Designing an antibody Fv against a helix-turn-helix transcriptional regulator from Oenococcus

Target sequence: MSETYERAFQTATFENRVTSARNLRGWSIQDLAEKVAQSRGKDRLSINYIRSVISGHAHGRAYEETLEAIKQVLGI

Starting Fv, numbered sequentially along each chain: VH: EVKLLESGGGLVQPGGSQKLSCAASGFTFSKYWMSWVRQAPGKGLEWIGEINPNTGSANYTPSLKDKFIISRDNAKNTLYLQMSKVRSEDTALYYCARVYDMTLDYWGQGTTLTVSS VL: DIVMTQAAFSNPVTLGTSASISCRSSKSVVDDDGNYFLYWYLQKPGQSPQLLIYQLSKRASGVPDRFSSSGSGTDFTLRISRVEAEDVGVYYCAQNYDNPLTFGGGTKLEIK

Backbone model:
């Protein structure tokens, strides 16, 4: 298995873990974004930004805080 | 050097189908979200959708989601746009674009689809 | 959908003077972390669009510092100092706060 394939597989594994954990709770991406916002004491977070953080392609203010909140809210 | 080259346009009859391609080079295609945008003659830009490099899942402009299917082949560094049941309003220049940090940072030259009777 | 509104034409400008292009969004495109999901693209005559400004105010690679952008959560201005002939084209604002990504209708910059 090439290094490129292995890296793509590892990235997909995290995104799949997020999807599985969401599904166990019956949460849409919108539900997840609302829970993440609540856990951080925020009212408005972009669903598109949350999706980008999950895929590992977002850069911006509070990226690490958002990523950690996603993990905490989902228990992963 | 990032390069994106669209192909597969041309003349199509109403009700027909067409598949557009975008060949990518100069970057690691499998790490980037990719997007399709179209521009009807003399009109502005309309975002069609984007596709996740990891899962292959696509997001679409809601009014267009039943008309278009975005797909990708990471082994071939190629992005695709499948269109069905085309109508005259689908006549446009179709661009592919690379997505970086939620922006369309590189655009291809576009390929023209013309829908005629 | 977030509607992005631009006038179709700017006031024609004399070479070497300043121009301003306005854009308004129907909904705020800034989140509570201060991330701005506002972008500017330029389409020069006969060319594909190119990224000009991202995250409200950051210039893309190779874009000269005579281009600047500022705004609030719903009102945005692209400013071009010392307009050159190569700046002619259509300027589009865009947002990616919500799906779908939407563009403004474009503002054509004209030289007197």
């Amino acid at each position: 298995m090439s290094e490129t394939y292995e890296r793509a597989f590892q990235t997909a594994t995290f995104e799949n873990r997020v999807t599985s954990a969401r599904n166990l709770r019956g949460w849409s991406i919108q539900d997840l974004a609302e829970k993440v916002a609540q856990s951080r004491g925020k009212d408005r977070l972009s669903i598109n930004y949350i999706r980008s953080v999950i895929s590992g392609h977002a850069h911006g203010r509070a990226y690490e805080e958002t990523l950690e909140a996603i993990k905490q809210v989902l228990g992963i | 050097e990032v390069k994106l080259l669209e192909s597969g346009g041309g003349l199509v009859q109403p009700g027909g189908s067409q598949k557009l391609s975008c060949a990518a080079s100069g970057f690691t295609f499998s790490k980037y979200w990719m997007s399709w945008v179209r521009q009807a003659p003399g009109k502005g830009l309309e975002w069609i959708g984007e596709i996740n490099p990891n899962t292959g899942s696509a997001n679409y402009t809601p009014s267009l989601k039943d008309k278009f299917i975005i797909s990708r082949d990471n082994a071939k560094n190629t992005l695709y746009l499948q269109m069905s049941k085309v109508r005259s309003e689908d006549t446009a220049l179709y661009y592919c674009a690379r997505v970086y940090d939620m922006t369309l940072d590189y655009w291809g030259q576009g390929t023209t689809l013309t829908v005629s009777s | 959908d977030i509607v992005m509104t631009q006038a179709a034409f700017s006031n024609p400008v004399t070479l070497g003077t300043s121009a301003s292009i306005s854009c308004r969004s129907s909904k705020s495109v800034v989140d509570d972390d201060g991330n701005y999901f506002l972008y500017w693209y330029l389409q020069k005559p006969g060319q594909s669009p190119q990224l000009l400004i991202y995250q409200l105010s950051k210039r893309a690679s190779g874009v000269p510092d005579r281009f600047s952008s500022s705004g609030s959560g719903t009102d945005f201005t692209l400013r071009i100092s010392r307009v050159e002939a190569e700046d002619v084209g259509v300027y589009y604002c865009a947002q990616n706060y919500d799906n779908p990504l939407t563009f403004g209708g474009g503002t054509k910059l004209e030289i007197k």

All structures and binding changes described here come from a model's predictions, not from measurements.

The first candidate combines heavy-chain Y32F with light-chain N96D and Y97R. Following these mutations, the target is predicted to be bound far worse than by the starting design, our initial template. In light-chain CDR3, Asn96 hydrogen-bonds to the target's Asn48, while Tyr97 lies against and bonds to Arg44 and Ser46. Heavy-chain Tyr32 only grazes the target's His57. The candidate yields no reliable pose, but an arginine beside Arg44 plausibly replaces good packing with repulsion.

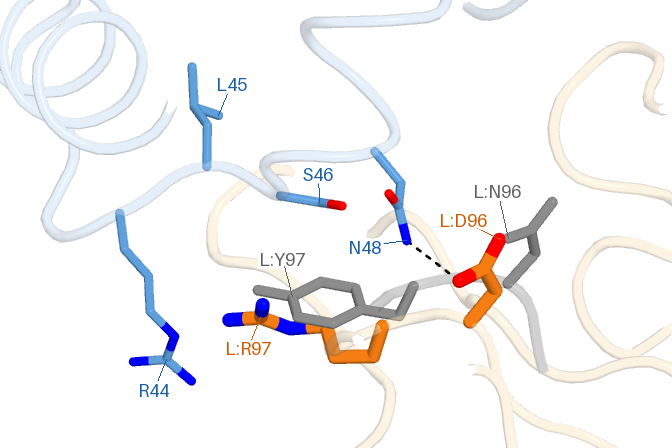
Light-chain Y97R and N96D near target Arg44, Ser46 and Asn48, with old side chains gray, new ones orange and target residues blue. Dashes in these pictures mark polar contacts in a single prediction; the discussion ignores those that don't recur across predictions.

Next come heavy-chain Y100W and light-chain D32E and D98S. There is reason to expect that they make binding much weaker. Light-chain Asp32, in CDR1, hydrogen-bonds to the backbone of the target's Asp43 and Arg44. Glutamate keeps the charge but loses these side-chain bonds, perhaps because it is too long. Ser98 loses a backbone bond to Asn48, and heavy-chain position 100 makes no steady contact either way. Two other bonds to Arg44 also disappear, and new contacts with Arg51 and Asn48 evidently do not compensate.

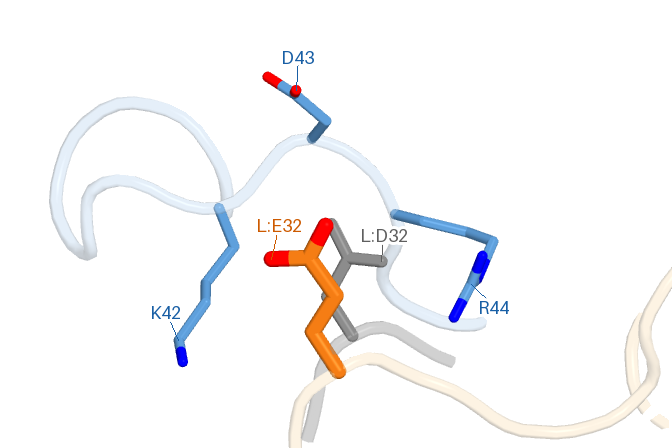
Light-chain D32E beside target Lys42, Asp43 and Arg44.

According to the structural model, heavy-chain Y32D and D101N with light-chain N99D increase binding. Light-chain Asn99 hardly reaches the target, whereas Asp99 hydrogen-bonds to its Asn48 and forms a salt bridge with Arg51 on the same helix. In heavy-chain CDR3, Asn101 keeps the bond to the backbone of the target's His59 and adds packing against that residue. Position 32 remains peripheral. The new charge pair is an attractive explanation, although no mutation is tested alone. This candidate becomes the template.

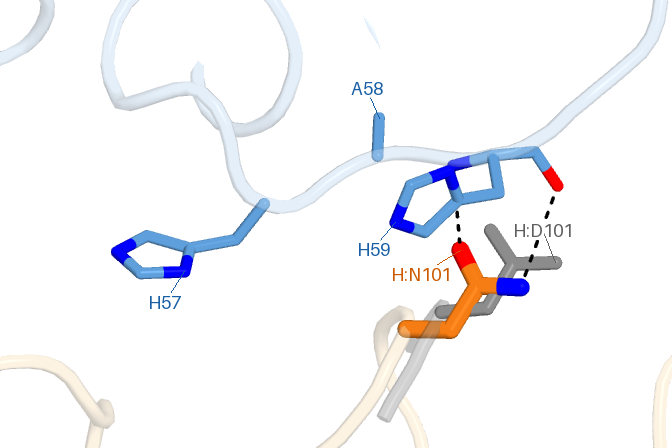
Heavy-chain D101N beside target His57, Ala58 and His59.

Relative to this template, light-chain S28N and D98E make the predicted interaction stronger. Asn28, in CDR1, retains serine's backbone hydrogen bond to the target's Arg44, and its larger side chain also rests against the arginine. Position 98 now only brushes Asn48, whether it is aspartate or glutamate. The extra packing may account for the gain, and both mutations join the template.

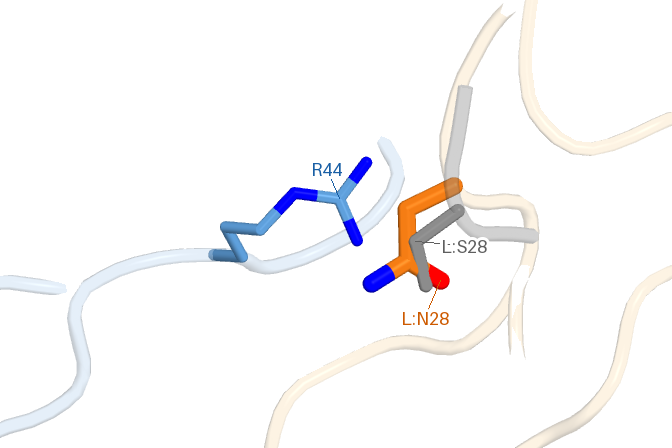
Light-chain S28N beside target Arg44.

Following light-chain N96E and D99S, the target is expected to be bound far worse. Glu96 keeps its backbone bond to the target's Asn48 but loses the one made by the asparagine side chain. Ser99, short and uncharged, gives up both a bond to Asn48 and the salt bridge with Arg51. Light-chain Gln55 also loses its bond to His59. Stripping partners from Asn48 and Arg51 is the likely cost, and the template stands.

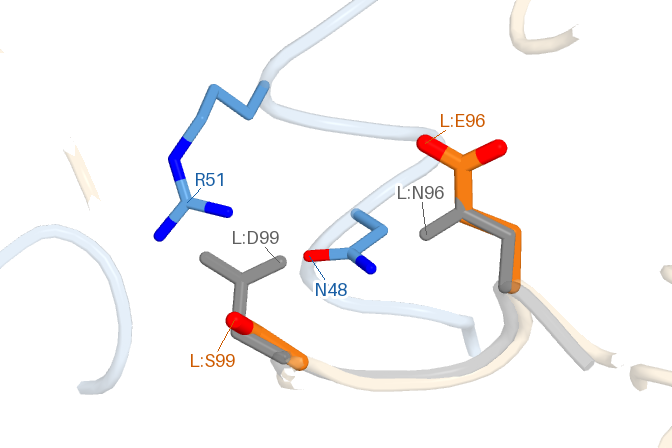
Light-chain N96E and D99S near target Asn48 and Arg51.

There is reason to expect that heavy-chain K31T with light-chain G34Y makes binding weaker. Lys31, in heavy-chain CDR1, bonds through its backbone to the target's His57, whereas Thr31 lacks that bond and only skims Ala8. Light-chain Tyr34 packs against Arg61, which glycine scarcely reaches. The added packing apparently does not make up for the lost bond.

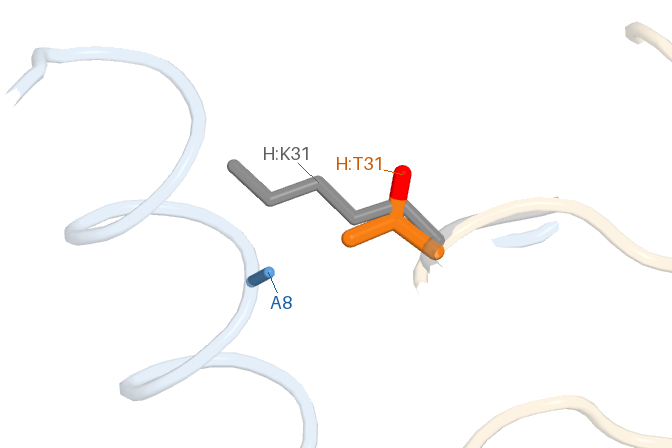
Heavy-chain K31T near target Ala8, with the old binder laid onto the new pose.

According to the model, heavy-chain M102H and light-chain N35Q greatly decrease binding. Met102, in CDR3, lies across the target's helical residues Asn48, Tyr49 and Ser52, and light-chain Asn35 packs against Arg61 and bonds to its backbone. With no dependable pose, we can only infer that a rigid, polar histidine fits the helix less well than flexible methionine, or that glutamine overshoots its backbone partner.

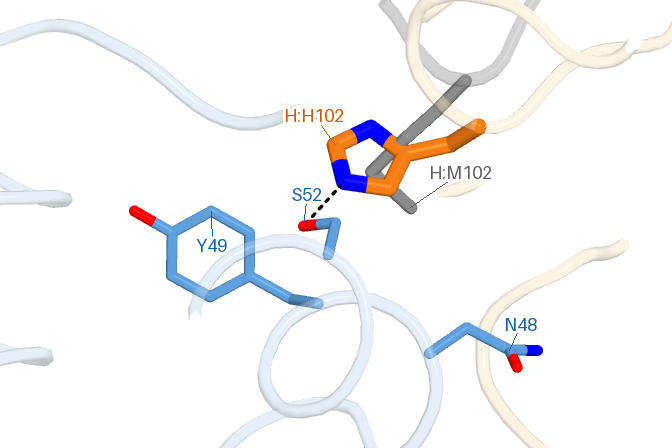
Heavy-chain M102H beside target Asn48, Tyr49 and Ser52.

Relative to the template, heavy-chain N54D with light-chain D32S and D33L makes the modelled interaction much weaker. The light-chain mutations remove two acids from a basic patch, where Asp32 grips the loop from Lys42 to Arg44 and Asp33 forms salt bridges with Arg40 and Lys42. In heavy-chain CDR2, an acid replaces an amide that bonds to the target's Glu15. Electrostatics probably suffers at both sites, though the model cannot place this candidate with confidence.

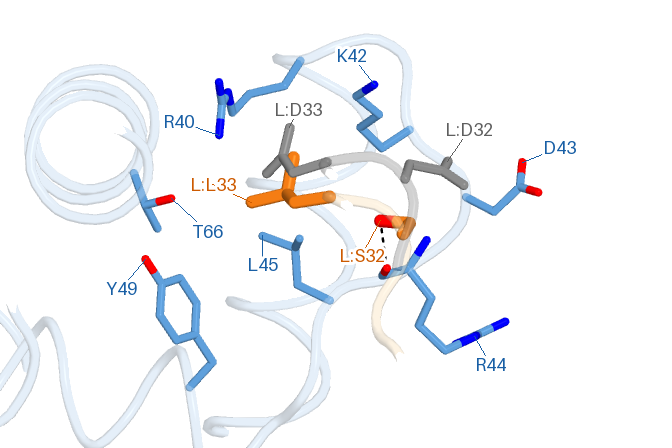
Light-chain D32S and D33L near target Arg40, Lys42, Asp43 and Arg44.

Following light-chain Y97T and E98L, the target is predicted to be bound far worse. No trustworthy pose emerges. Glu98 has little contact to lose, so suspicion falls on Tyr97: threonine keeps a hydroxyl but lacks the reach and flat ring that suit the target's Arg44 and Ser46.

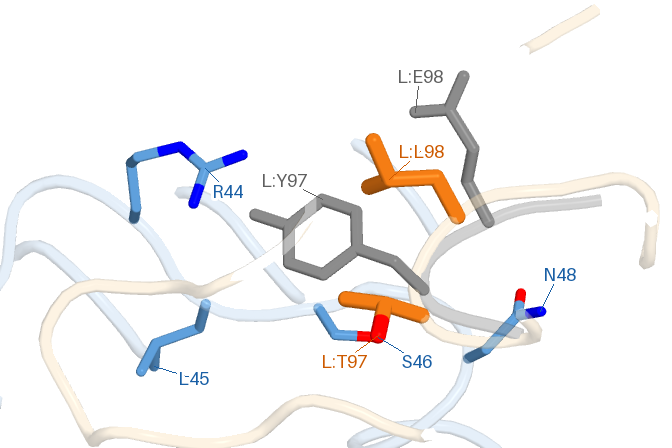
Light-chain Y97T and E98L near target Arg44, Ser46 and Asn48, with the variant laid onto the earlier design's pose.

There is reason to expect that light-chain N35W and Y97V make binding much weaker. Valine can supply neither tyrosine's broad surface nor its hydrogen bond to the target's Arg44. Tryptophan puts a bulky ring where a small amide meets the backbone of Arg61. Either could be responsible, since the complex is too uncertain to inspect.

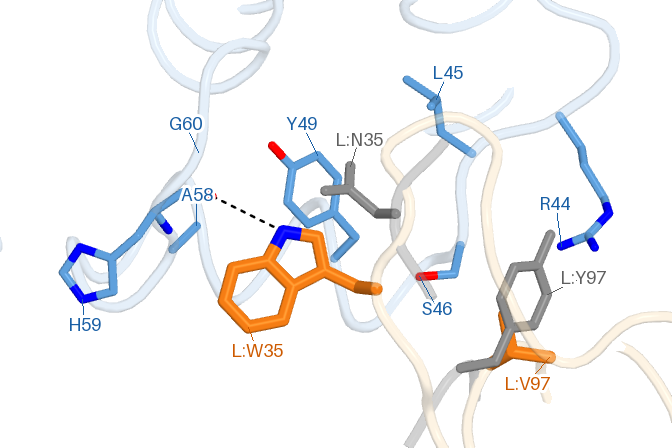
Light-chain Y97V and N35W near target Arg44, Ser46, Tyr49 and His59.

According to the model, heavy-chain N52D and N101T with light-chain V30W leave binding essentially unaffected. Heavy-chain Asp52 trades a hydrogen bond with the target's Glu15 for a like-charge approach, and Thr101 still packs on His59 but no longer bonds to it. Light-chain Trp30 preserves valine's backbone bond to Arg44, although Asn28 stops packing there. New packing elsewhere against Ala8, Ala12 and Gly60 may offset these losses. The template is retained.

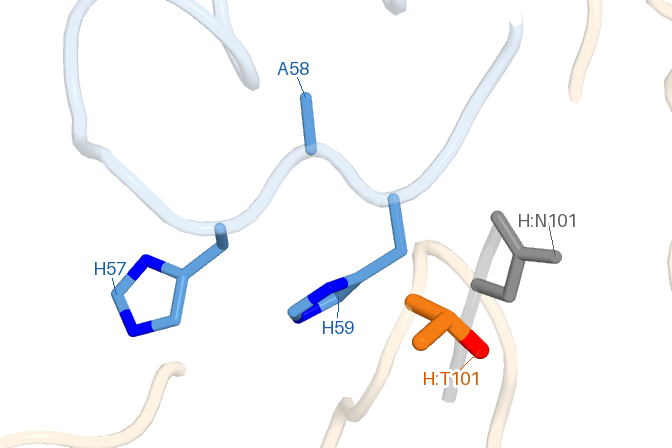
Heavy-chain N101T beside target His57, Ala58 and His59.

Relative to the template, heavy-chain Y100H and N101H with light-chain D31I make the predicted interaction far weaker. In the template, heavy-chain Tyr100 grazes the target's His59, Asn101 bonds to its backbone, and light-chain Asp31 rests against Leu45. Isoleucine might seem a natural partner for leucine, but it also removes an acid near the basic patch. The candidate has no reliable pose, and the cause remains unclear.

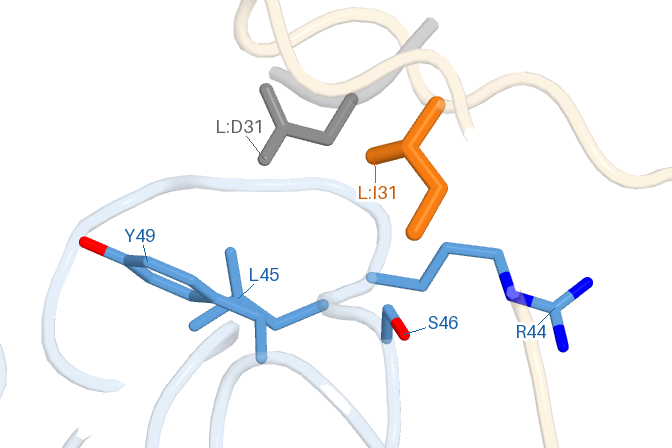
Light-chain D31I near target Arg44, Leu45, Ser46 and Tyr49.

Following heavy-chain P53V and light-chain D32N and Y97E, the target is expected to be bound far worse. Heavy-chain Pro53 has only slight contact with the target's His57, but both light-chain positions hold Arg44. Asn32 keeps aspartate's shape without its charge, while Glu97 offers a complementary charge without the ring. No convincing complex forms, which suggests that an opposite charge alone may not replace tyrosine's fit.

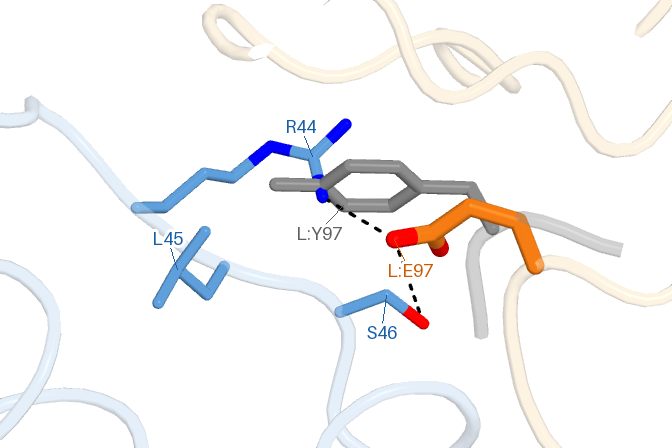
Light-chain Y97E near target Arg44, Leu45 and Ser46.

There is reason to expect that light-chain N28S, N96R and Y97H make binding much weaker. Ser28 all but loses the target's Arg44. Arg96 and His97 keep their backbone bonds to Asn48 and Ser46, respectively, but the side-chain bonds and the tyrosine's packing are gone. These backbone contacts seem insufficient by themselves, and the smaller histidine ring does not reproduce what tyrosine does.

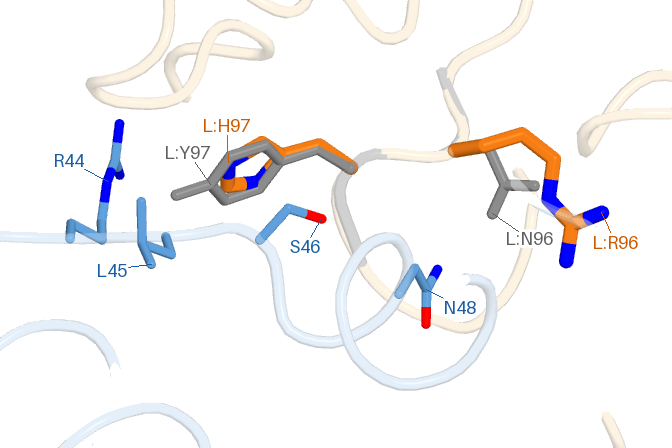
Light-chain Y97H and N96R near target Arg44, Ser46 and Asn48.

According to the model, light-chain V30W and F37T sharply decrease binding. Phe37 packs against the target's Ser46 and Tyr49, whereas the smaller Thr37 only brushes Ser46. Trp30 this time loses the backbone bond to Arg44. Two bonds to His57 and His59 also vanish, despite some new contacts elsewhere. Because V30W appeared earlier in a neutral candidate, loss of the phenyl ring is the likelier cause.

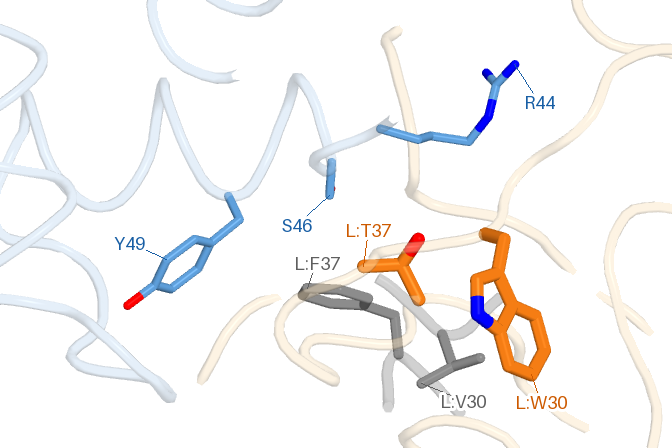
Light-chain F37T and V30W near target Arg44, Ser46 and Tyr49.

Relative to the template, heavy-chain W33E with light-chain D31E and D32W makes the modelled interaction far weaker. Heavy-chain Trp33, in CDR1, packs against and hydrogen-bonds to the target's Ser55 and His57, a surface glutamate is unlikely to cover as well. On the light chain, the acid beside Leu45 grows longer, and a large ring replaces the aspartate that bonds to the Asp43 and Arg44 backbone. Without a credible pose, these effects cannot be separated.

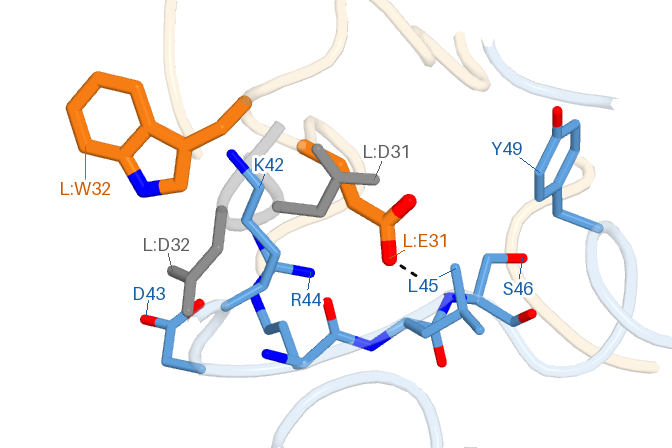
Light-chain D32W and D31E near target Lys42, Asp43, Arg44 and Leu45.

Following heavy-chain K31W and T55S with light-chain G34R, the target is predicted to be bound better. Heavy-chain Trp31 keeps the backbone bond to the target's His57, which threonine lost, and spreads its ring over Thr4, Tyr5 and Ala8. Ser55 gives up threonine's packing on Glu15, while neighboring Asn54 gains contacts with Ala12 and Asn16. Light-chain Arg34 packs against Arg61 despite their like charges. Wider coverage of the target's first helix probably drives the gain, and all three mutations are kept.

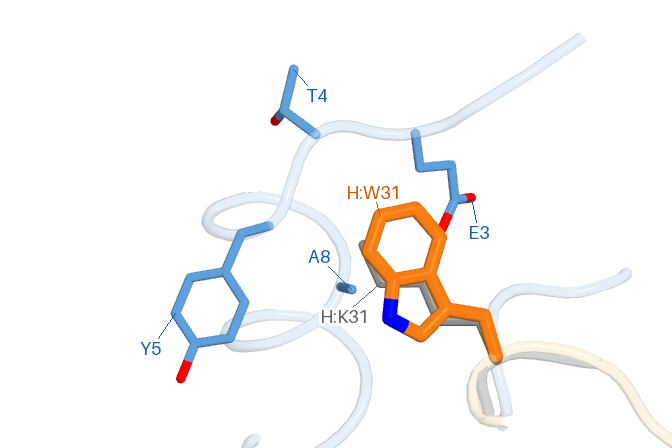
Heavy-chain K31W near target Thr4, Tyr5 and Ala8, with the old binder laid onto the new pose.

This candidate is the best overall, with a confidently modelled interface and predicted binding far better than the starting design's. It carries heavy-chain K31W, Y32D, T55S and D101N and light-chain S28N, G34R, D98E and N99D.

Final Fv: VH: EVKLLESGGGLVQPGGSQKLSCAASGFTFSWDWMSWVRQAPGKGLEWIGEINPNSGSANYTPSLKDKFIISRDNAKNTLYLQMSKVRSEDTALYYCARVYNMTLDYWGQGTTLTVSS VL: DIVMTQAAFSNPVTLGTSASISCRSSKNVVDDDRNYFLYWYLQKPGQSPQLLIYQLSKRASGVPDRFSSSGSGTDFTLRISRVEAEDVGVYYCAQNYEDPLTFGGGTKLEIK

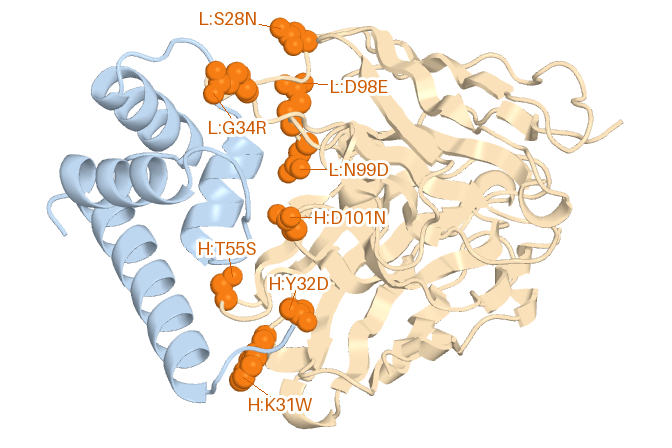
The final complex, with the target pale blue, the binder pale orange and side chains that differ from the start as orange spheres.

The predictions favor a binder that meets the target's basic patch, Arg40 to Arg44, with short acids at light-chain positions 32 and 33, supported by Asn28 and the ring and hydroxyl of Tyr97. Along the helix from Asn48 to Ser55, they favor hydrogen-bonding and acidic partners, light-chain Asn96 and Asp99, with packing from light-chain Phe37 and heavy-chain Met102 and Trp33. Small amides at heavy-chain 101 and light-chain 35 suit the backbone of His59 and Arg61. The target's first helix appears to reward a large aromatic at heavy-chain 31 and offers hydrogen bonds to Asn52 and Asn54.

The predictions disfavor replacing light-chain Asp32, Asn96 or Tyr97, since every candidate that does so fares far worse. They also caution against shrinking the aromatic contacts or removing the acids that face Arg40, Lys42 and Arg51. Because every candidate carries several mutations, these preferences for individual residues remain inferences.